# Fitting a nanobody to a YbhB/YbcL family protein

The starting design is a 122-residue nanobody (VHH) that sits against a loop-rich patch on its target, a YbhB/YbcL family Raf kinase inhibitor-like protein from the Parcubacteria group. Every structure and binding effect described here is computed, not measured.

Target sequence: MPSQYTCDGENISPPLEISGAPEETESFALIVDDPDAPGGVWDHWLAWNIPEDTAVIEEGVAPPGKAGTNSFGKTSYGGPCPPSGTHRYFFKLYALDSKLDIHSESPKNVLEGAMKGHILEQAKLVGLYRRSN

Starting binder: DVQLVESGGGSVQAGGSLRLSCAASGRTSSILLTAWFRQAPGKEREFVVAIRSKSGRTSYADSVKGRFTISVDNAKDTVYLQMNSLKPEDTAVYYCAALGLNFRVGKYIWYWGLGTQVTVSS

Folding the sequences together gives this model.
């Protein structure tokens, strides 16, 4: 991952392109997390009810829809900041057959629970990041 | 801004115990996660244990599980590492690290102590 999307740079969200969603799609959800973090999985970015006609989420721009509380305690993107080694950052996009009726600012476990039974397709990108020592 | 100071390192024979302290000062309320790392000569720095500030959730490296215990004294802003049943393989410099908000740049970053030496003799 380029450093501008990390704690070593501007710490802004990367651009995302959305294509190939099933016709039945009513919304998208986005989960960004790091399973390699010390102390367990660290959630970086949570969003849902992203409109089905969304083709691009621009660099540094919040997705339309609802935002969840990440492991930083924020609803905005939190960039990679690994304390050591190279970490894997999973950008997971879900095409859903409905909009979700959960409280804004909900954490990942609530979002994942609400998505159960509604996932039409999912896509995953993996970003790698290591800090300069 | 956060400063971390480790103490409690020293020399001990195999099977012995040591208790390390990590005293935090400055904007300690911004700390989300405190962790211990260690580095032996010629090896990469490795994770030992972490504790999340709000939940108290802990995570231990497999090599220290059952022997090491992390605890917190919130009144003193101090994190402790109780190390029991020490082995020569535990010999390393132990570093305290914390993920906290840096208000100058508005980002969460890792703060590191200078380390404390632990030496375990057979």
């Amino acid at each position: 991952m380029p450093s501008q999307y990390t704690c070593d740079g501007e710490n802004i969200s990367p651009p995302l392109e959305i294509s190939g969603a099933p016709e039945e799609t009513e919304s998208f959800a986005l989960i960004v997390d790091d399973p390699d973090a010390p102390g367990g999985v660290w959630d970086h970015w949570l969003a849902w009810n992203i409109p089905e006609d969304t083709a691009v989420i621009e660099e540094g721009v919040a997705p339309p829809g609802k935002a969840g509380t990440n492991s930083f305690g924020k609803t905005s993107y939190g960039g990679p900041c690994p304390p050591s080694g190279t970490h894997r950052y999973f950008f997971k996009l879900y095409a859903l057959d409905s909009k979700l009726d959960i409280h804004s600012e909900s954490p990942k476990n609530v979002l994942e629970g609400a998505m159960k039974g509604h996932i039409l397709e999912q896509a995953k990108l993996v970003g790698l990041y290591r800090r300069s020592n | 801004d956060v400063q971390l100071v480790e103490s409690g390192g020293g020399s001990v024979q195999a099977g012995g115990s040591l208790r390390l302290s990590c005293a935090a000062s400055g904007r300690t309320s911004s700390i989300l996660l405190t962790a211990w790392f260690r580095q032996a000569p010629g090896k990469e720095r490795e994770f030992v244990v972490a504790i999340r500030s709000k939940s108290g959730r802990t995570s231990y490296a497999d090599s220290v599980k059952g022997r090491f215990t992390i605890s917190v004294d919130n009144a003193k802003d101090t994190v402790y590492l109780q190390m029991n049943s020490l082995k020569p393989e535990d010999t390393a410099v132990y570093y305290c690290a914390a993920l906290g908000l840096n208000f100058r740049v508005g980002k969460y970053i890792w703060y590191w102590g200078l380390g404390t030496q632990v030496t375990v003799s057979s």

Residues are numbered sequentially along each chain, without an antibody scheme. All three of the binder's variable loops, CDR1 to CDR3, meet the target, as does part of its framework. Binder Leu32, Leu33, Arg52 and Leu99 gather around target Trp42, while binder Leu33, Phe47, Ala50 and Trp110 cover target Pro38. Binder Phe37, Trp110 and Trp112 rest on target Pro83.

Each candidate makes one mutation in the parent, the best binder design so far.

## 1. Tyrosine 108 to phenylalanine

Binder Tyr108, in CDR3, lies against target Phe72. How is predicted binding affected by changing it to phenylalanine, which removes its hydroxyl?

It isn't, really, and the parent stays. The new ring still meets target Phe72, which suggests that the hydroxyl contributes little in this setting.

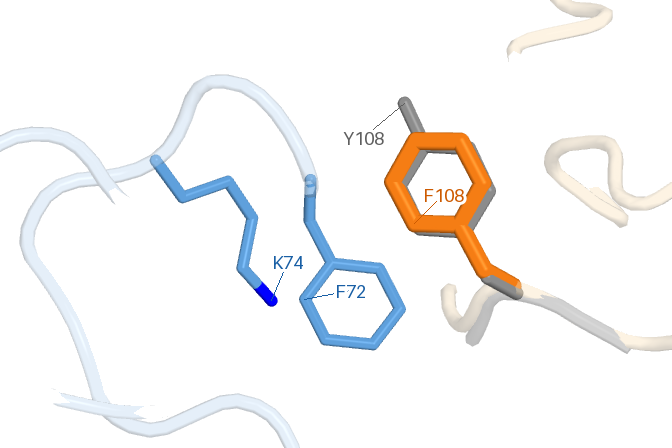
Binder tyrosine 108 (gray) to phenylalanine (orange), with target Phe72 and Lys74 in blue. Each close-up shows one of several predicted models, with close polar atoms joined by dashes; the discussion ignores those that don't recur across predictions.

## 2. Tyrosine 108 to arginine

Arginine replaces the same ring on target Phe72 with a flexible, positively charged chain. Does this leave predicted binding unchanged?

No, it goes down sharply, and the mutation is dropped. The binder can no longer be placed on the target with confidence. A likely reason is that arginine substitutes poorly for the contact between two aromatic rings.

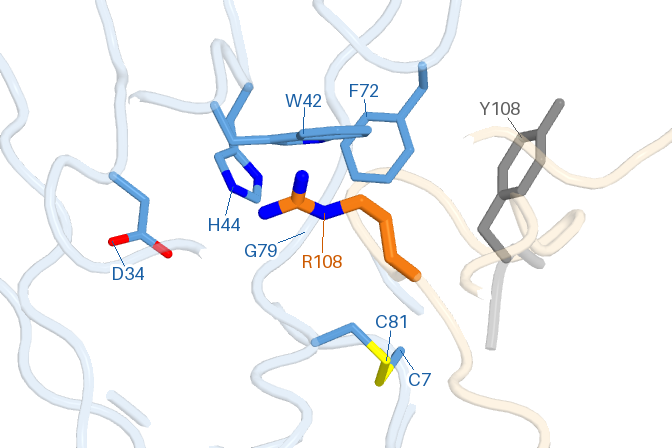
Tyrosine 108 to arginine, laid onto the parent's pose, with target residues including Trp42, Phe72 and Cys81.

## 3. Glycine 106 to aspartate

Binder Gly106, in CDR3, has no lasting contact with the target. What is the net effect of giving it aspartate's short, acidic side chain?

A net gain in predicted binding, so this candidate becomes the parent. Asp106 finds no steady partner either, though binder Phe37 now reaches target Pro38. Replacing flexible glycine may help settle the loop, but the contacts do not establish the cause.

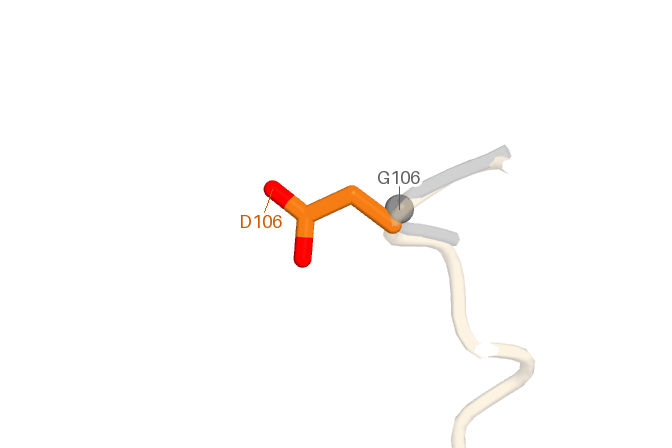
Glycine 106 to aspartate, with no target residue near enough to draw.

## 4. Serine 59 to glutamine

Binder Ser59, in CDR2, touches target Gly39. Is a candidate with the longer glutamine predicted to bind more strongly than the parent?

No, the two are about equivalent, and serine stays. Gln59 keeps the contact and hydrogen-bonds to the backbone of target Gly39 and Gly40, while binder Phe37 loses target Pro38. New hydrogen bonds need not pay, since polar groups give up bonds to water to form them.

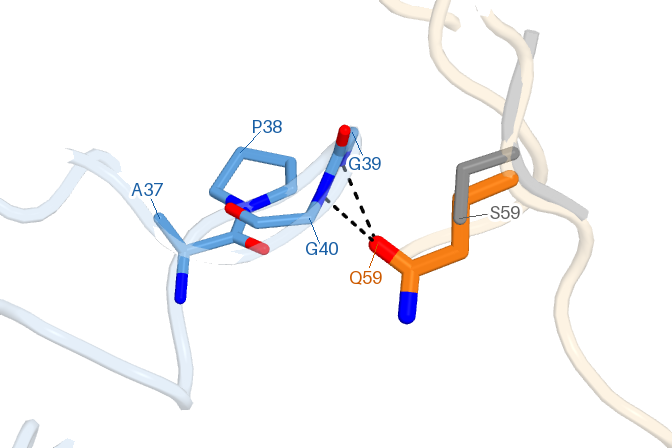
Serine 59 to glutamine, beside target Ala37, Pro38, Gly39 and Gly40.

## 5. Tryptophan 110 to valine

Binder Trp110, in CDR3, fits against target Pro38, Cys81 and Pro83 and hydrogen-bonds to the Cys81 backbone. Does valine here make the modelled association less stable?

Yes, far less stable, so tryptophan is kept. No reliable pose emerges. Valine is hydrophobic but probably too small to span the two prolines, and its side chain cannot donate a hydrogen bond.

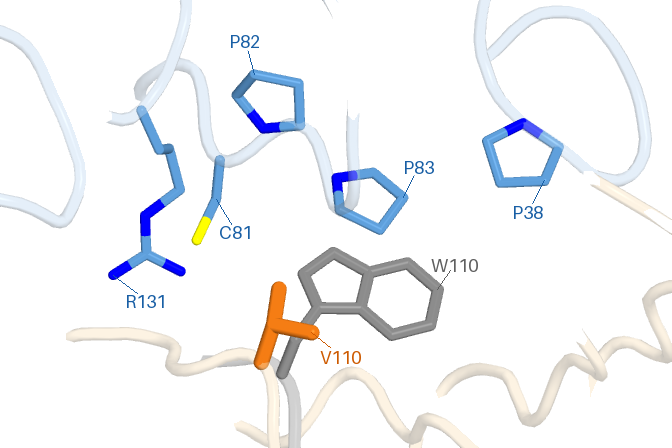
Tryptophan 110 to valine, with target Pro38, Cys81, Pro82, Pro83 and Arg131.

## 6. Tyrosine 108 to phenylalanine

The parent now carries Asp106, and its Tyr108 still rests on target Phe72. How would you characterise the outcome of phenylalanine in this background?

Predicted binding is essentially unchanged, and tyrosine remains. Phe108 again preserves the contact with target Phe72, supporting the idea that the ring is what matters.

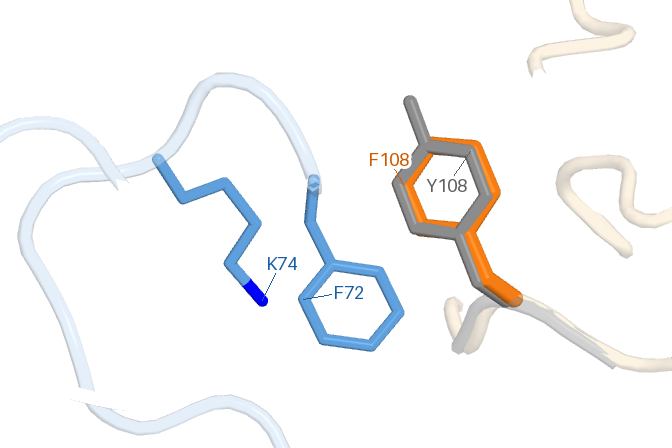
Tyrosine 108 to phenylalanine, next to target Phe72 and Lys74.

## 7. Lysine 107 to asparagine

Binder Lys107, in CDR3, hydrogen-bonds to the backbone of target Cys7 and Gly9 and leans on target Cys7 and Asn11. How is predicted binding affected by the shorter, neutral asparagine?

Negatively, so lysine stays. Asn107 touches and hydrogen-bonds to target Asn11 but loses Cys7 and Gly9. Lysine's reach and charged tip probably suit the backbone oxygens of this target loop better.

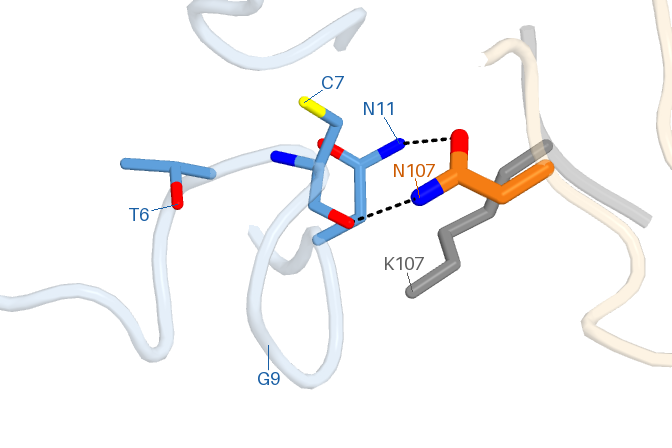
Lysine 107 to asparagine, with target Thr6, Cys7, Gly9 and Asn11.

## 8. Leucine 32 to aspartate

Binder Leu32, in CDR1, nestles against target Trp42 and Phe72. Does a change to aspartate leave predicted binding unchanged?

No, it falls steeply, and the parent is retained. The candidate has no convincing position on the target. Pressing a carboxylate against these aromatic rings would likely strip away its water without offering an opposite charge in return.

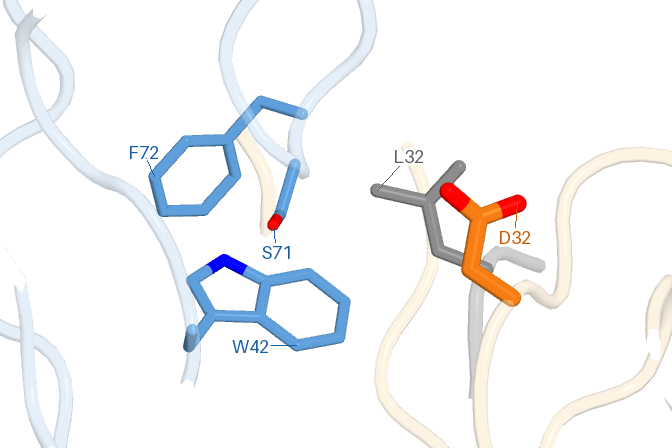
Leucine 32 to aspartate, with target Trp42, Ser71 and Phe72.

## 9. Leucine 32 to valine

Valine shortens the same side chain facing target Trp42 and Phe72 while keeping it nonpolar. What is the net effect on predicted binding?

Next to none, and leucine stays. Val32 holds target Trp42 but lets go of Phe72, whose backbone gains a hydrogen bond from binder Tyr108. Set beside the aspartate result, this suggests that nonpolar character matters more here than exact size.

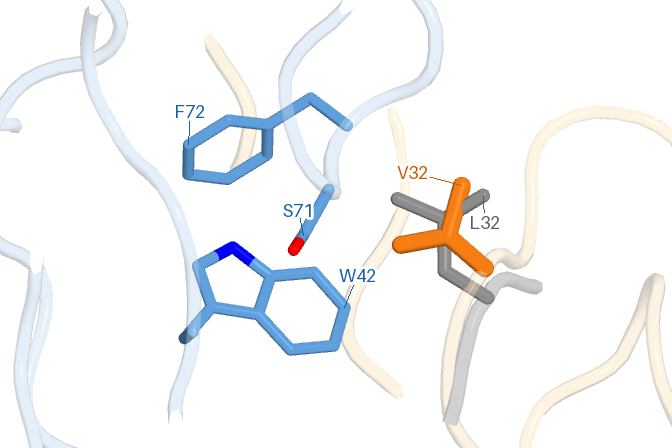
Leucine 32 to valine, with target Trp42, Ser71 and Phe72.

## 10. Leucine 33 to methionine

Binder Leu33, also in CDR1, contacts target Pro38 and Trp42. Is the methionine candidate predicted to be a stronger binder than the parent?

No, it is about equivalent and is not carried forward. Met33 keeps both contacts, as one might expect from another hydrophobic chain. Elsewhere, binder Arg52 gains hydrogen bonds to the backbone of target Gly39 and Gly40, and binder Phe37 slips off target Pro38.

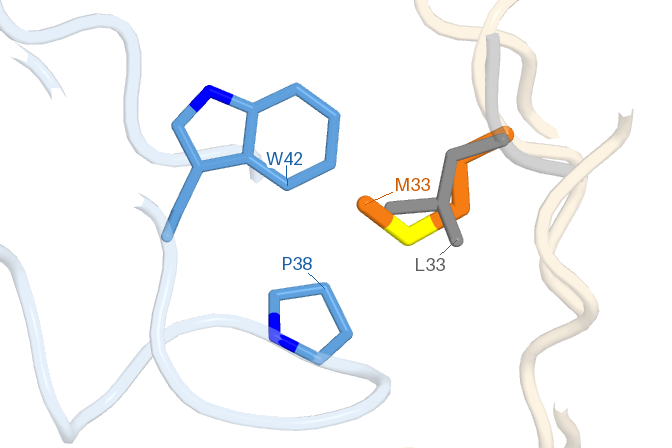
Leucine 33 to methionine, beside target Pro38 and Trp42.

## 11. Tyrosine 108 to methionine

Methionine offers a flexible, nonpolar chain where binder Tyr108 meets target Phe72. Does it make the modelled association less stable?

Yes, much less stable, and tyrosine is kept. The prediction yields no trustworthy arrangement of the complex. Since phenylalanine is tolerated while arginine and methionine are not, this position appears to need an aromatic ring, beyond mere hydrophobicity.

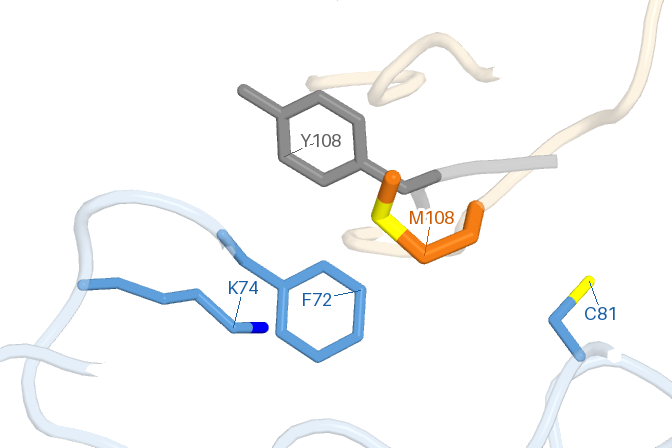
Tyrosine 108 to methionine, with target Phe72, Lys74 and Cys81.

## 12. Tryptophan 110 to glutamate

Binder Trp110 bridges target Pro38, Cys81 and Pro83, with target Arg131 nearby. How would you describe the outcome of putting glutamate in its place?

Predicted binding is severely impaired, so the parent stands. There is no dependable pose to inspect. With valine also failing, the likeliest cause is loss of the broad indole ring and its hydrogen bond, which a nearby opposite charge does not appear to offset.

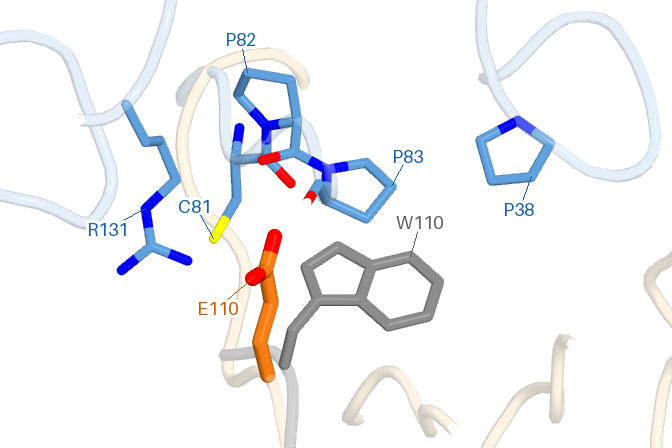
Tryptophan 110 to glutamate, laid onto the parent's pose, with target Pro38, Cys81, Pro82, Pro83 and Arg131.

## 13. Isoleucine 109 to aspartate

Binder Ile109, in CDR3, only grazes target Cys81. How is predicted binding affected by a change to aspartate?

Positively, and this candidate becomes the parent, carrying both Asp106 and Asp109. Asp109 forms a salt bridge with target Arg131, and binder Asp106 forms one with target Lys74.

Other contacts shift too. Binder Tyr108 now touches target Cys7 and hydrogen-bonds to target Asn11, while binder Lys107 loses Asn11 and its backbone bonds to target Cys7 and Gly9. The gain plausibly comes from pairing charges at a position with little packing to sacrifice.

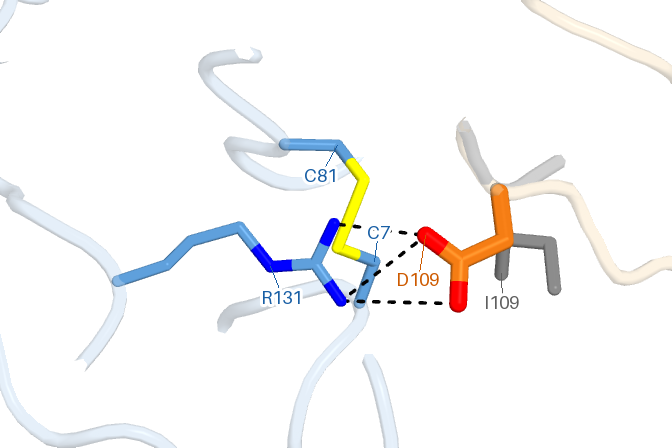
Isoleucine 109 to aspartate, with target Cys7, Cys81 and Arg131.

## 14. Leucine 33 to valine

In this parent, binder Leu33 rests on target Trp42 alone. Does shortening it to valine leave predicted binding unchanged?

Yes, essentially unchanged, and leucine stays. Val33 still reaches target Trp42, although the salt bridge between binder Asp106 and target Lys74 disappears. Position 33 seems to accept nonpolar chains of several shapes.

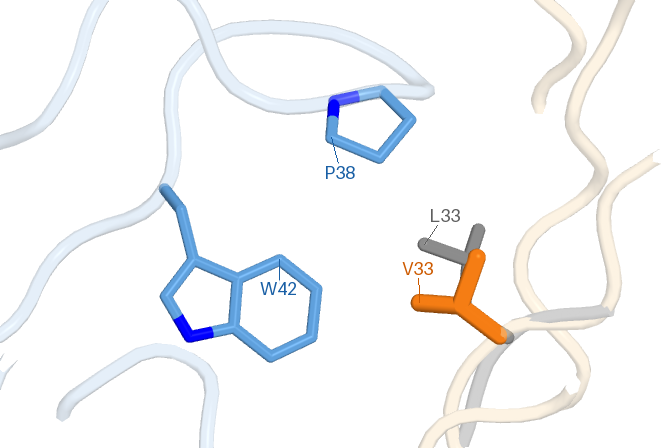
Leucine 33 to valine, beside target Pro38 and Trp42.

## 15. Phenylalanine 103 to tyrosine

Binder Phe103, in CDR3, makes no consistent contact with the target. What is the net effect of adding a hydroxyl to make it tyrosine?

A net gain in predicted binding, so Tyr103 joins the two aspartates in a new parent. It has no steady target contact either. Binder Lys107 recovers target Asn11 and its backbone bonds to Cys7 and Gly9, while binder Tyr108 releases Cys7 and Asn11, and binder Asp106 parts from target Lys74. An indirect effect on loop shape is possible, but these exchanges do not clearly explain the gain.

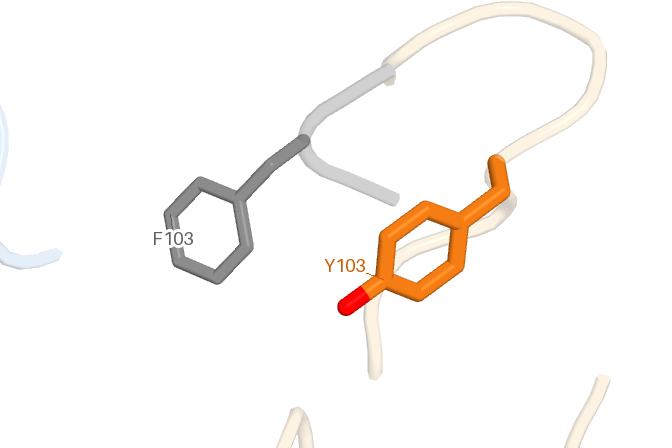
Phenylalanine 103 to tyrosine, with the earlier binder laid onto the new pose and no target residue near enough to draw.

## 16. Arginine 52 to tryptophan

Binder Arg52, in CDR2, lies along target Trp42 and hydrogen-bonds to the backbone of target Val41. Does tryptophan here make the modelled association less stable?

Yes, less stable, and arginine is kept. Trp52 still contacts target Trp42 but loses the backbone bond, which may account for the decline. A new salt bridge between binder Glu44 and target Arg130 is not enough to compensate.

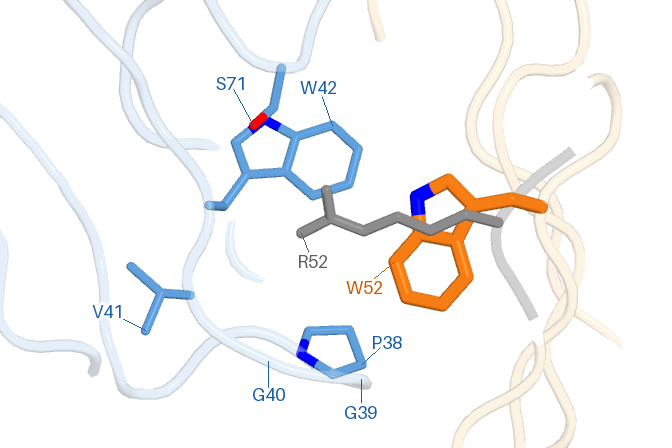
Arginine 52 to tryptophan, with target Pro38 through Trp42 and Ser71.

## 17. Serine 59 to glutamine

Binder Ser59 still touches target Gly39, now in a parent that also has Tyr103 and Asp109. Does glutamine make this modelled association less stable?

No, stability is about the same, and serine remains. Gln59 again keeps the contact and bonds to the backbone of target Gly39 and Gly40. Nothing is lost elsewhere this time, suggesting that these extra bonds are worth little in themselves.

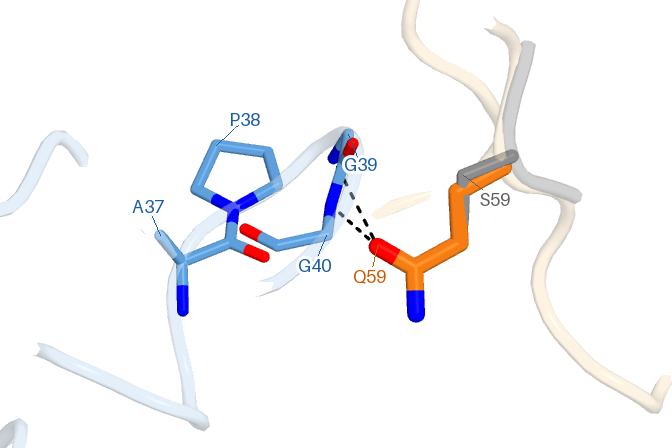
Serine 59 to glutamine, with target Ala37, Pro38, Gly39 and Gly40.

## 18. Threonine 58 to arginine

Binder Thr58, in CDR2, has no regular partner on the target. How would you characterise the outcome of placing a long, positive arginine here?

Predicted binding is about unchanged, and the parent stays. Arg58 also makes no steady contact, so its extra length and charge probably remain in solvent.

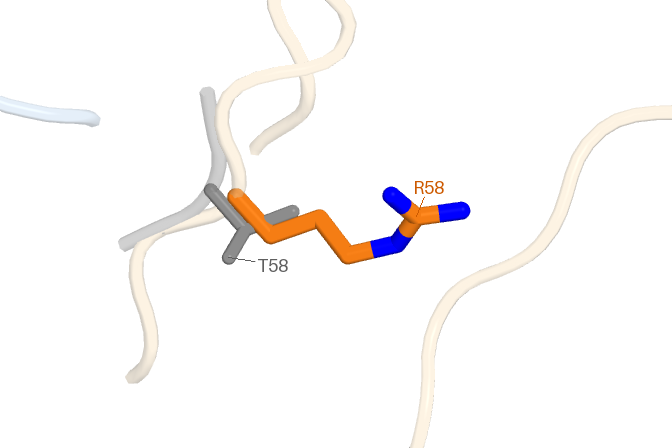
Threonine 58 to arginine, with no target residue near enough to draw.

## The resulting design

The best design carries three CDR3 mutations: phenylalanine 103 to tyrosine, glycine 106 to aspartate and isoleucine 109 to aspartate. It is predicted to bind far better than the starting design, and its interface is modelled with confidence.

Final binder: DVQLVESGGGSVQAGGSLRLSCAASGRTSSILLTAWFRQAPGKEREFVVAIRSKSGRTSYADSVKGRFTISVDNAKDTVYLQMNSLKPEDTAVYYCAALGLNYRVDKYDWYWGLGTQVTVSS

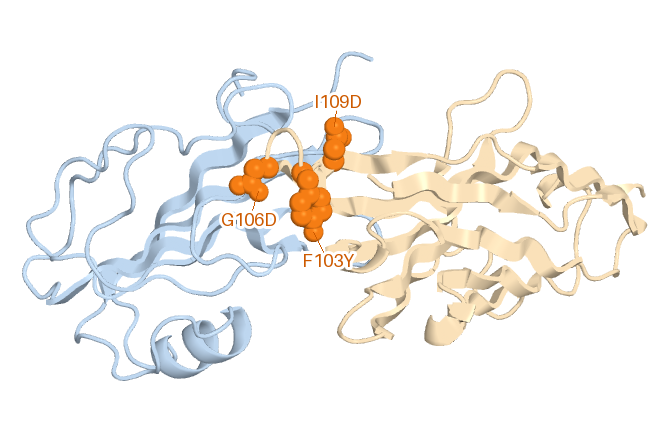
The final complex, with the target pale blue, the binder pale orange and the side chains that differ from the start as orange spheres.

## What this target wants from a binder

The predictions favor an aromatic and nonpolar core over target Pro38, Trp42, Phe72 and Pro83. On the binder, that means tryptophan at 110, an aromatic ring at 108 and nonpolar chains at 32 and 33, where size is more negotiable. Binder Phe37, Phe47, Ala50, Leu99 and Trp112 complete this surface, though no candidate tests them.

Around the core, they favor long, positive hydrogen-bond donors at binder positions 52 and 107, reaching the target's backbone, and aspartate at 109, facing target Arg131. Binder Tyr103 and Asp106 also improve predicted binding, although neither holds a steady target contact in the final complex.

They disfavor a negative charge at binder position 32, loss of the ring at 108 or 110, and mutations at 52 or 107 that surrender backbone hydrogen bonds. Extra hydrogen bonds from position 59 and a positive charge at 58 bring no clear predicted benefit.